The target was a bacterial DUF4253 domain-containing protein.

Target sequence: MTEECKFIADFLGCEYEIFENEENDTGIINKFREWSSQGREEGFYPVIIIPSDILAEALELALEDREMENSREEIEKYREEIIKEAESIDVKKFLDERFSEYSEMHEDMDIMGEFLETEPCHGFYSHIDKAAPYNEILLVKIPVKNPWEIAAWIPMGGFNDCPEPAAQAAVFRYWYEKYKAVPAVVTYDVWELKAENPPKTEEEAESLAKEQFSFCYDIVMQAARGWDRIRALASTLKNSSAWYFWWD

Starting nanobody, numbered sequentially along the chain: QVQLVESGGGSVQAGGSLRLSCVASGDIFSIKILGWFRQAPGKEREGVAALTPGGGDTYYADSVKGRFTVSLDNAKNTVYLQMNSLKPEDTALYYCAALVNDFPFPFHPSGYDYWGQGTQVTVSA

Every structure and binding outcome here was computed, and none was measured.

## Variant 1: Y59A

By the model's reckoning, Y59A bound far more weakly than the starting design, which remained the current lead. In the binder's CDR2, Y59 had rested against the target's A224 and R225 and hydrogen-bonded to the R225 backbone. Alanine has neither the ring nor the hydroxyl, which may explain why no reliable complex emerged.

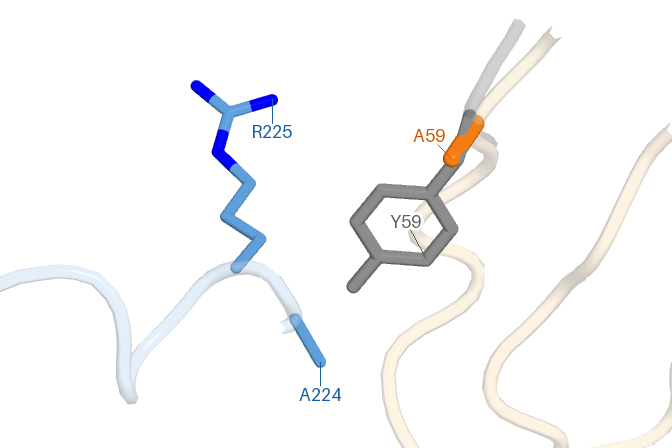
Y59A beside the target's A224 and R225, with the old side chain in gray, the new one in orange and target residues in blue. In every panel, a dashed line is a polar contact in that particular model; a bond that most other predictions lack is treated as absent in the text.

## Variant 2: F105S

With F105S, predicted binding deteriorated sharply. The CDR3 phenylalanine had nestled against the target's I219, A223 and Y244. Small, polar serine probably left that hydrophobic patch uncovered, and the binder found no convincing position.

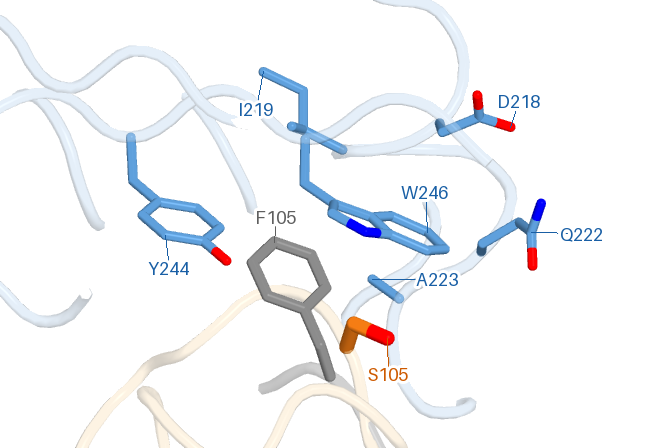
F105S with target residues including I219, A223 and Y244.

## Variant 3: F103R, F105L, Y112W

Together, F103R, F105L and Y112W had a strongly unfavorable effect on modelled binding. In CDR3, F103 had lain against the target's Y125 and Y244, F105 had covered its hydrophobic patch, and Y112 had only grazed the target's K130. Losing both phenylalanines was a plausible cause, but without a trustworthy structure no single mutation could be blamed.

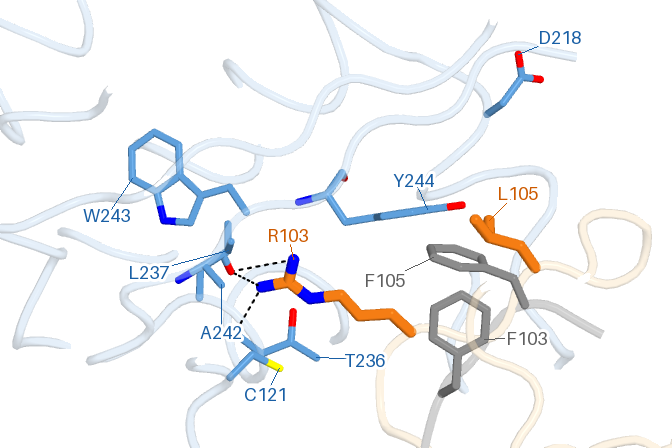
F105L and F103R with target residues including L237, W243 and Y244.

## Variant 4: F105K

F105K made predicted binding much weaker, and the placement of the binder became uncertain. Lysine is long but flexible and charged, so it was probably a poor substitute for a flat ring against the target's I219, A223 and Y244.

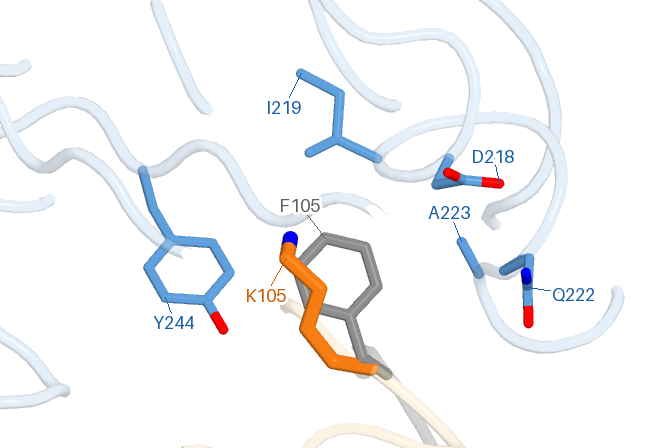
F105K near the target's I219, A223 and Y244.

## Variant 5: F107L

After F107L, predicted affinity improved, and this variant became the current lead. The CDR3 phenylalanine had only brushed the target's Q222, while leucine lightly touched Q222 and W246. Such faint contacts did not explain the gain, though they suggested that this position had little need for a ring.

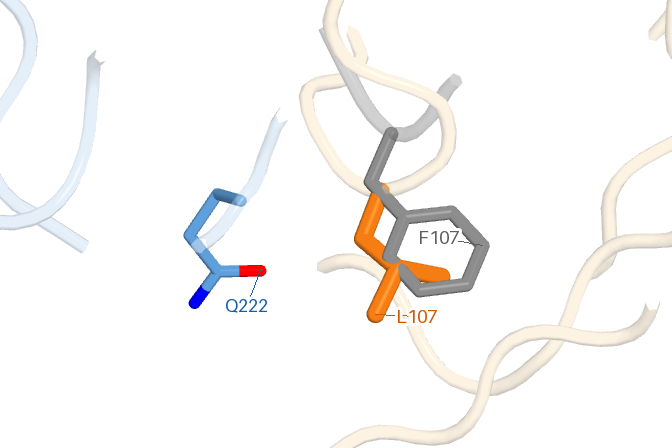
F107L next to the target's Q222.

## Variant 6: F103V, P104I, Y112K

The model rated the combination of F103V, P104I and Y112K a far weaker binder than the current lead. Valine lost F103's packing against the target's Y125 and Y244 and merely skimmed A224. Isoleucine kept P104's backbone hydrogen bond to the target's A224, and position 112 stayed marginal, with lysine just reaching the target's A131. The lost packing was the most visible change, although replacing a rigid proline could also have loosened CDR3.

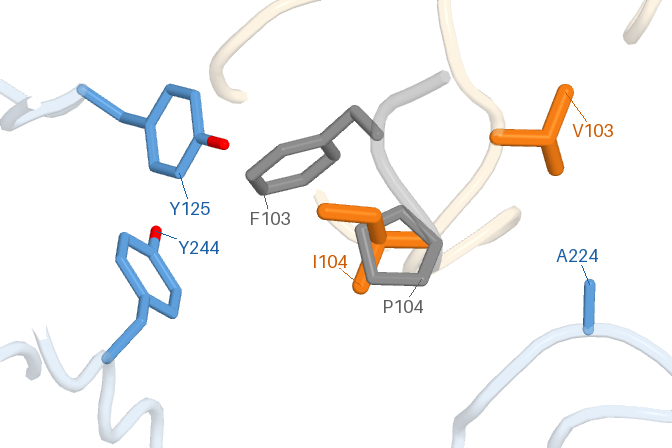
P104I and F103V with the target's Y125, A224 and Y244.

## Variant 7: F105S

When F105S was tried again, now alongside L107, computed binding fell steeply. In the current lead, F105 contacted the target's Q222 and W246 as well as I219, A223 and Y244. Serine again yielded no dependable complex, so the benefit of L107 apparently could not make up for the missing ring.

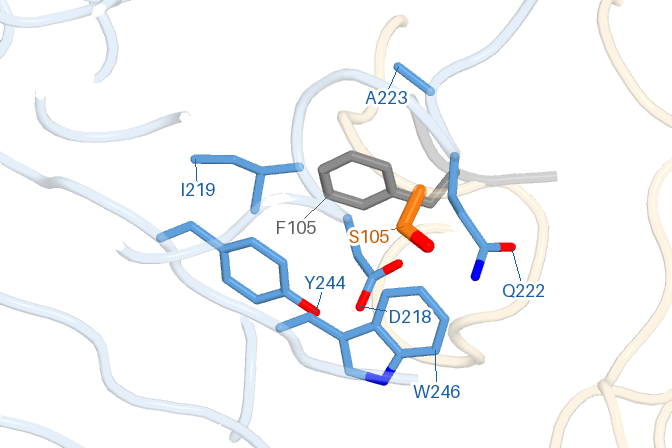
F105S among target residues including I219, Q222, Y244 and W246.

## Variant 8: Y59W, F105L, P109A

The predicted effect of Y59W, F105L and P109A was very unfavorable, and the model could not settle on a bound arrangement. Tryptophan removed the hydroxyl of Y59, which had bonded to the target's R225 backbone, and leucine offered less surface than F105. P109, in CDR3, had made only glancing contact with the target's D129 and A131. The first two were likelier culprits, but their effects could not be separated.

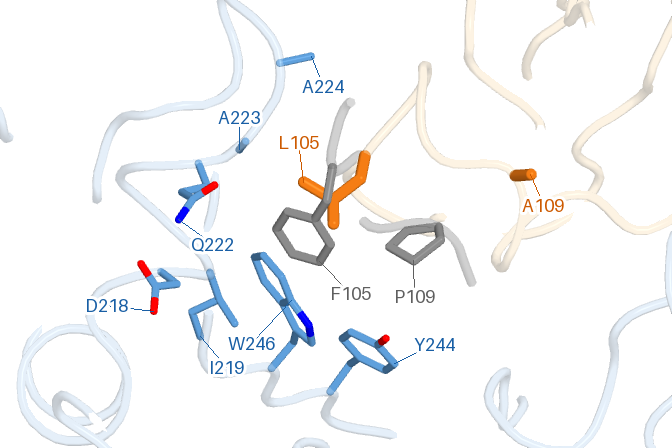
F105L and P109A with target residues including I219, A223, Y244 and W246.

## Variant 9: S110H

S110H left predicted binding about the same, and the current lead was kept. The CDR3 serine had sat against the target's D129 and hydrogen-bonded to it. Histidine gave that up for slight contact with the target's S126, I128 and Y244, suggesting that the bond was dispensable.

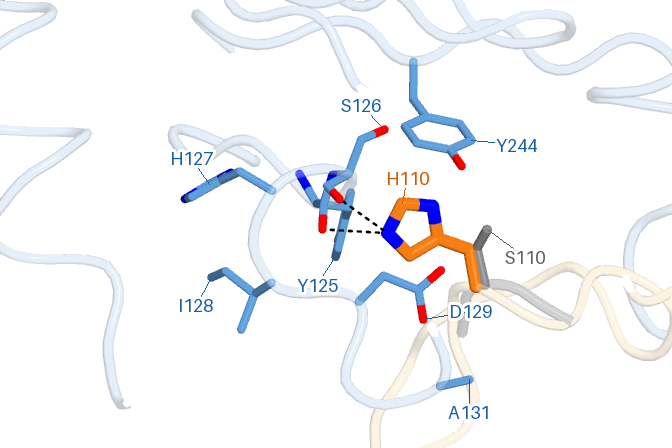
S110H near the target's S126, I128, D129 and Y244.

## Variant 10: F103M

With F103M, expected affinity was maintained, so the current lead stayed in place. Methionine leaned on the target's Y125 and Y244 just as phenylalanine had, and the binder's H108 gained a hydrogen bond to the target's W246. A hydrophobic side chain with enough reach seemed sufficient here, even without a ring.

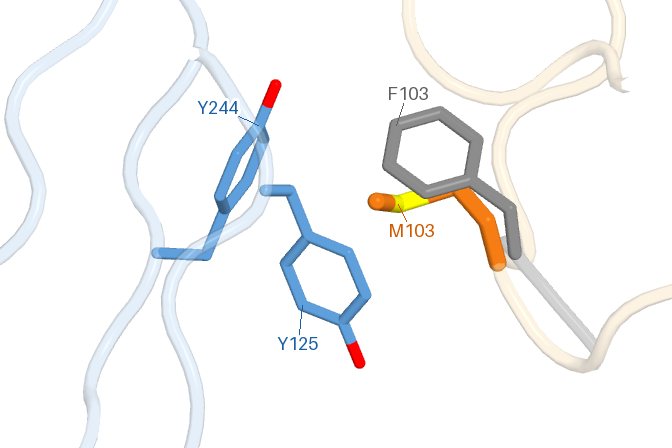
F103M beside the target's Y125 and Y244.

## Variant 11: F105G

In the model's estimate, F105G bound much less well than the current lead, with no credible docked structure. Glycine removed the whole side chain that had spanned the target's I219, Q222, A223, Y244 and W246, and may also have made CDR3 floppier.

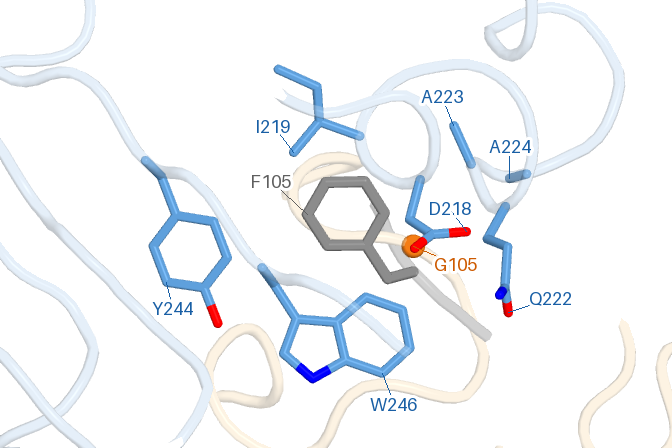
F105G with target residues including I219, Q222, A223, Y244 and W246.

## Variant 12: G55S

With G55S, predicted binding improved, and the mutation joined F107L in the current lead. Neither glycine nor serine made lasting contact with the target from this CDR2 position, so the contacts offered no explanation. Serine might have steadied the loop carrying the binder's D57 and Y59.

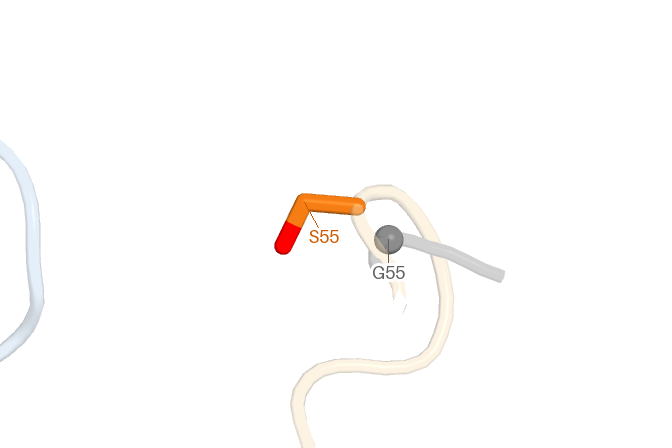
G55S, with no target residue close enough to be drawn.

## Variant 13: Y59H, P104F, S110F

Combining Y59H, P104F and S110F was highly unfavorable for computed binding, and left the binder without a well-defined position. Y59 had bonded to the target's R225 backbone, P104 to the A224 backbone, and S110 to D129. Histidine's shorter reach, the loss of proline's rigidity or crowding by the new rings could each have contributed.

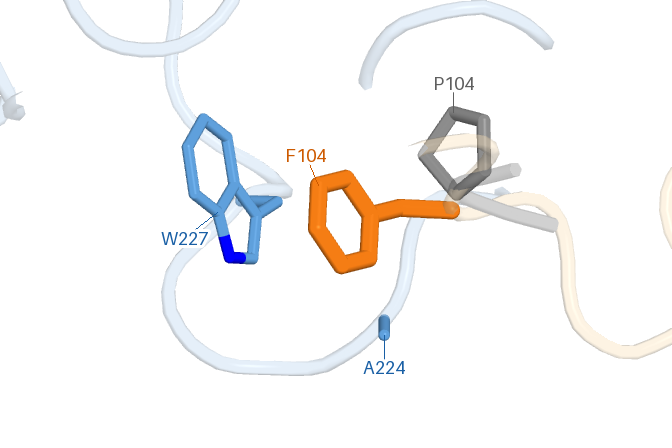
P104F beside the target's A224 and W227.

## Variant 14: F105Y, H108S, S110H

F105Y, H108S and S110H together made predicted binding stronger, and all three entered the current lead. Tyrosine preserved most of F105's packing, against the target's I219, A223, Y244 and W246, and added a hydrogen bond to the I219 backbone. Serine at CDR3 position 108 kept histidine's hydrogen bond to Y244 and its contact with W246, though it no longer packed against Y244. H110 traded serine's bond with D129 for one with Y244, and settled against the target's Y125, S126 and Y244.

Elsewhere, the binder's P104 gained contact with the target's W227, while the binder's T58 lost a backbone hydrogen bond to R225. Since S110H alone had been neutral, the smaller S108 may have made room for it, but no one mutation could be credited.

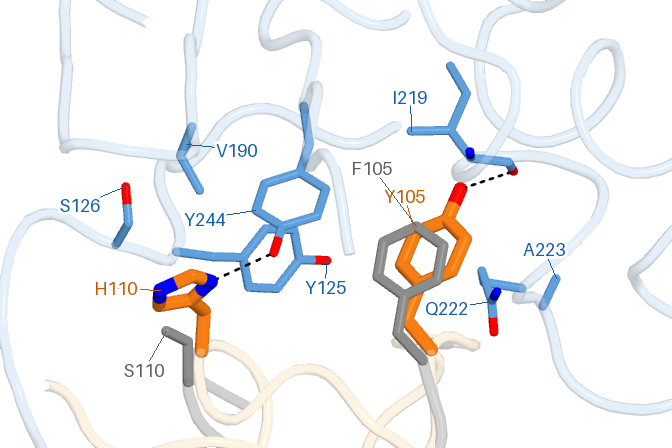
F105Y and S110H with target residues including Y125, S126, I219 and Y244.

## What this target wants

The best design carried G55S, F105Y, F107L, H108S and S110H. It formed a confidently modelled interface and was predicted to bind far better than the starting nanobody.

Final sequence: QVQLVESGGGSVQAGGSLRLSCVASGDIFSIKILGWFRQAPGKEREGVAALTPGSGDTYYADSVKGRFTVSLDNAKNTVYLQMNSLKPEDTALYYCAALVNDFPYPLSPHGYDYWGQGTQVTVSA

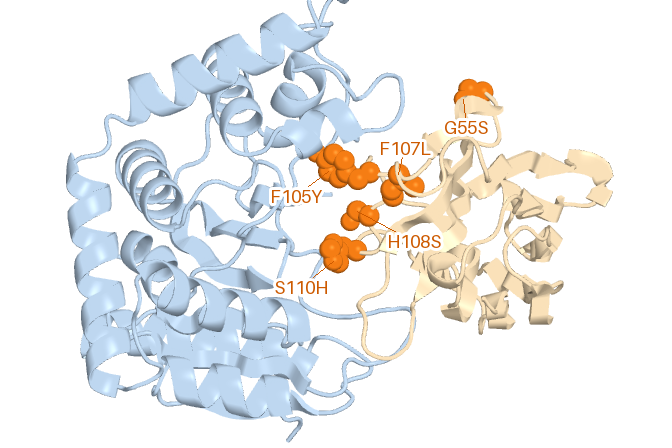
The whole final complex, with the target in pale blue, the binder in pale orange and side chains that differ from the start as orange spheres.

Above all, the predictions favor an aromatic ring, phenylalanine or tyrosine, at binder position 105, against the target's I219, A223, Y244 and W246. Position 103 suits a long hydrophobic side chain, phenylalanine or methionine, against the target's Y125 and Y244. The binder's Y59 and P104 are best kept for their hydrogen bonds to the target's backbone at R225 and A224, although P104 was only ever changed in combination.

The models also favor leucine at 107, serine at 55 and, alongside Y105, the polar pair S108 and H110 bonding to the target's Y244. Salt bridges from the binder's R45, D57 and D113 to the target's D129, R225 and K130, respectively, appeared in both the starting and final designs, as did packing by the binder's E44, P106 and W115, but none of these positions was tested.

The predictions argue most clearly against small or charged residues at 105 and alanine at 59. Leucine at 105, valine or arginine at 103, and tryptophan or histidine at 59 also warrant caution, though each fared badly only in the company of other mutations.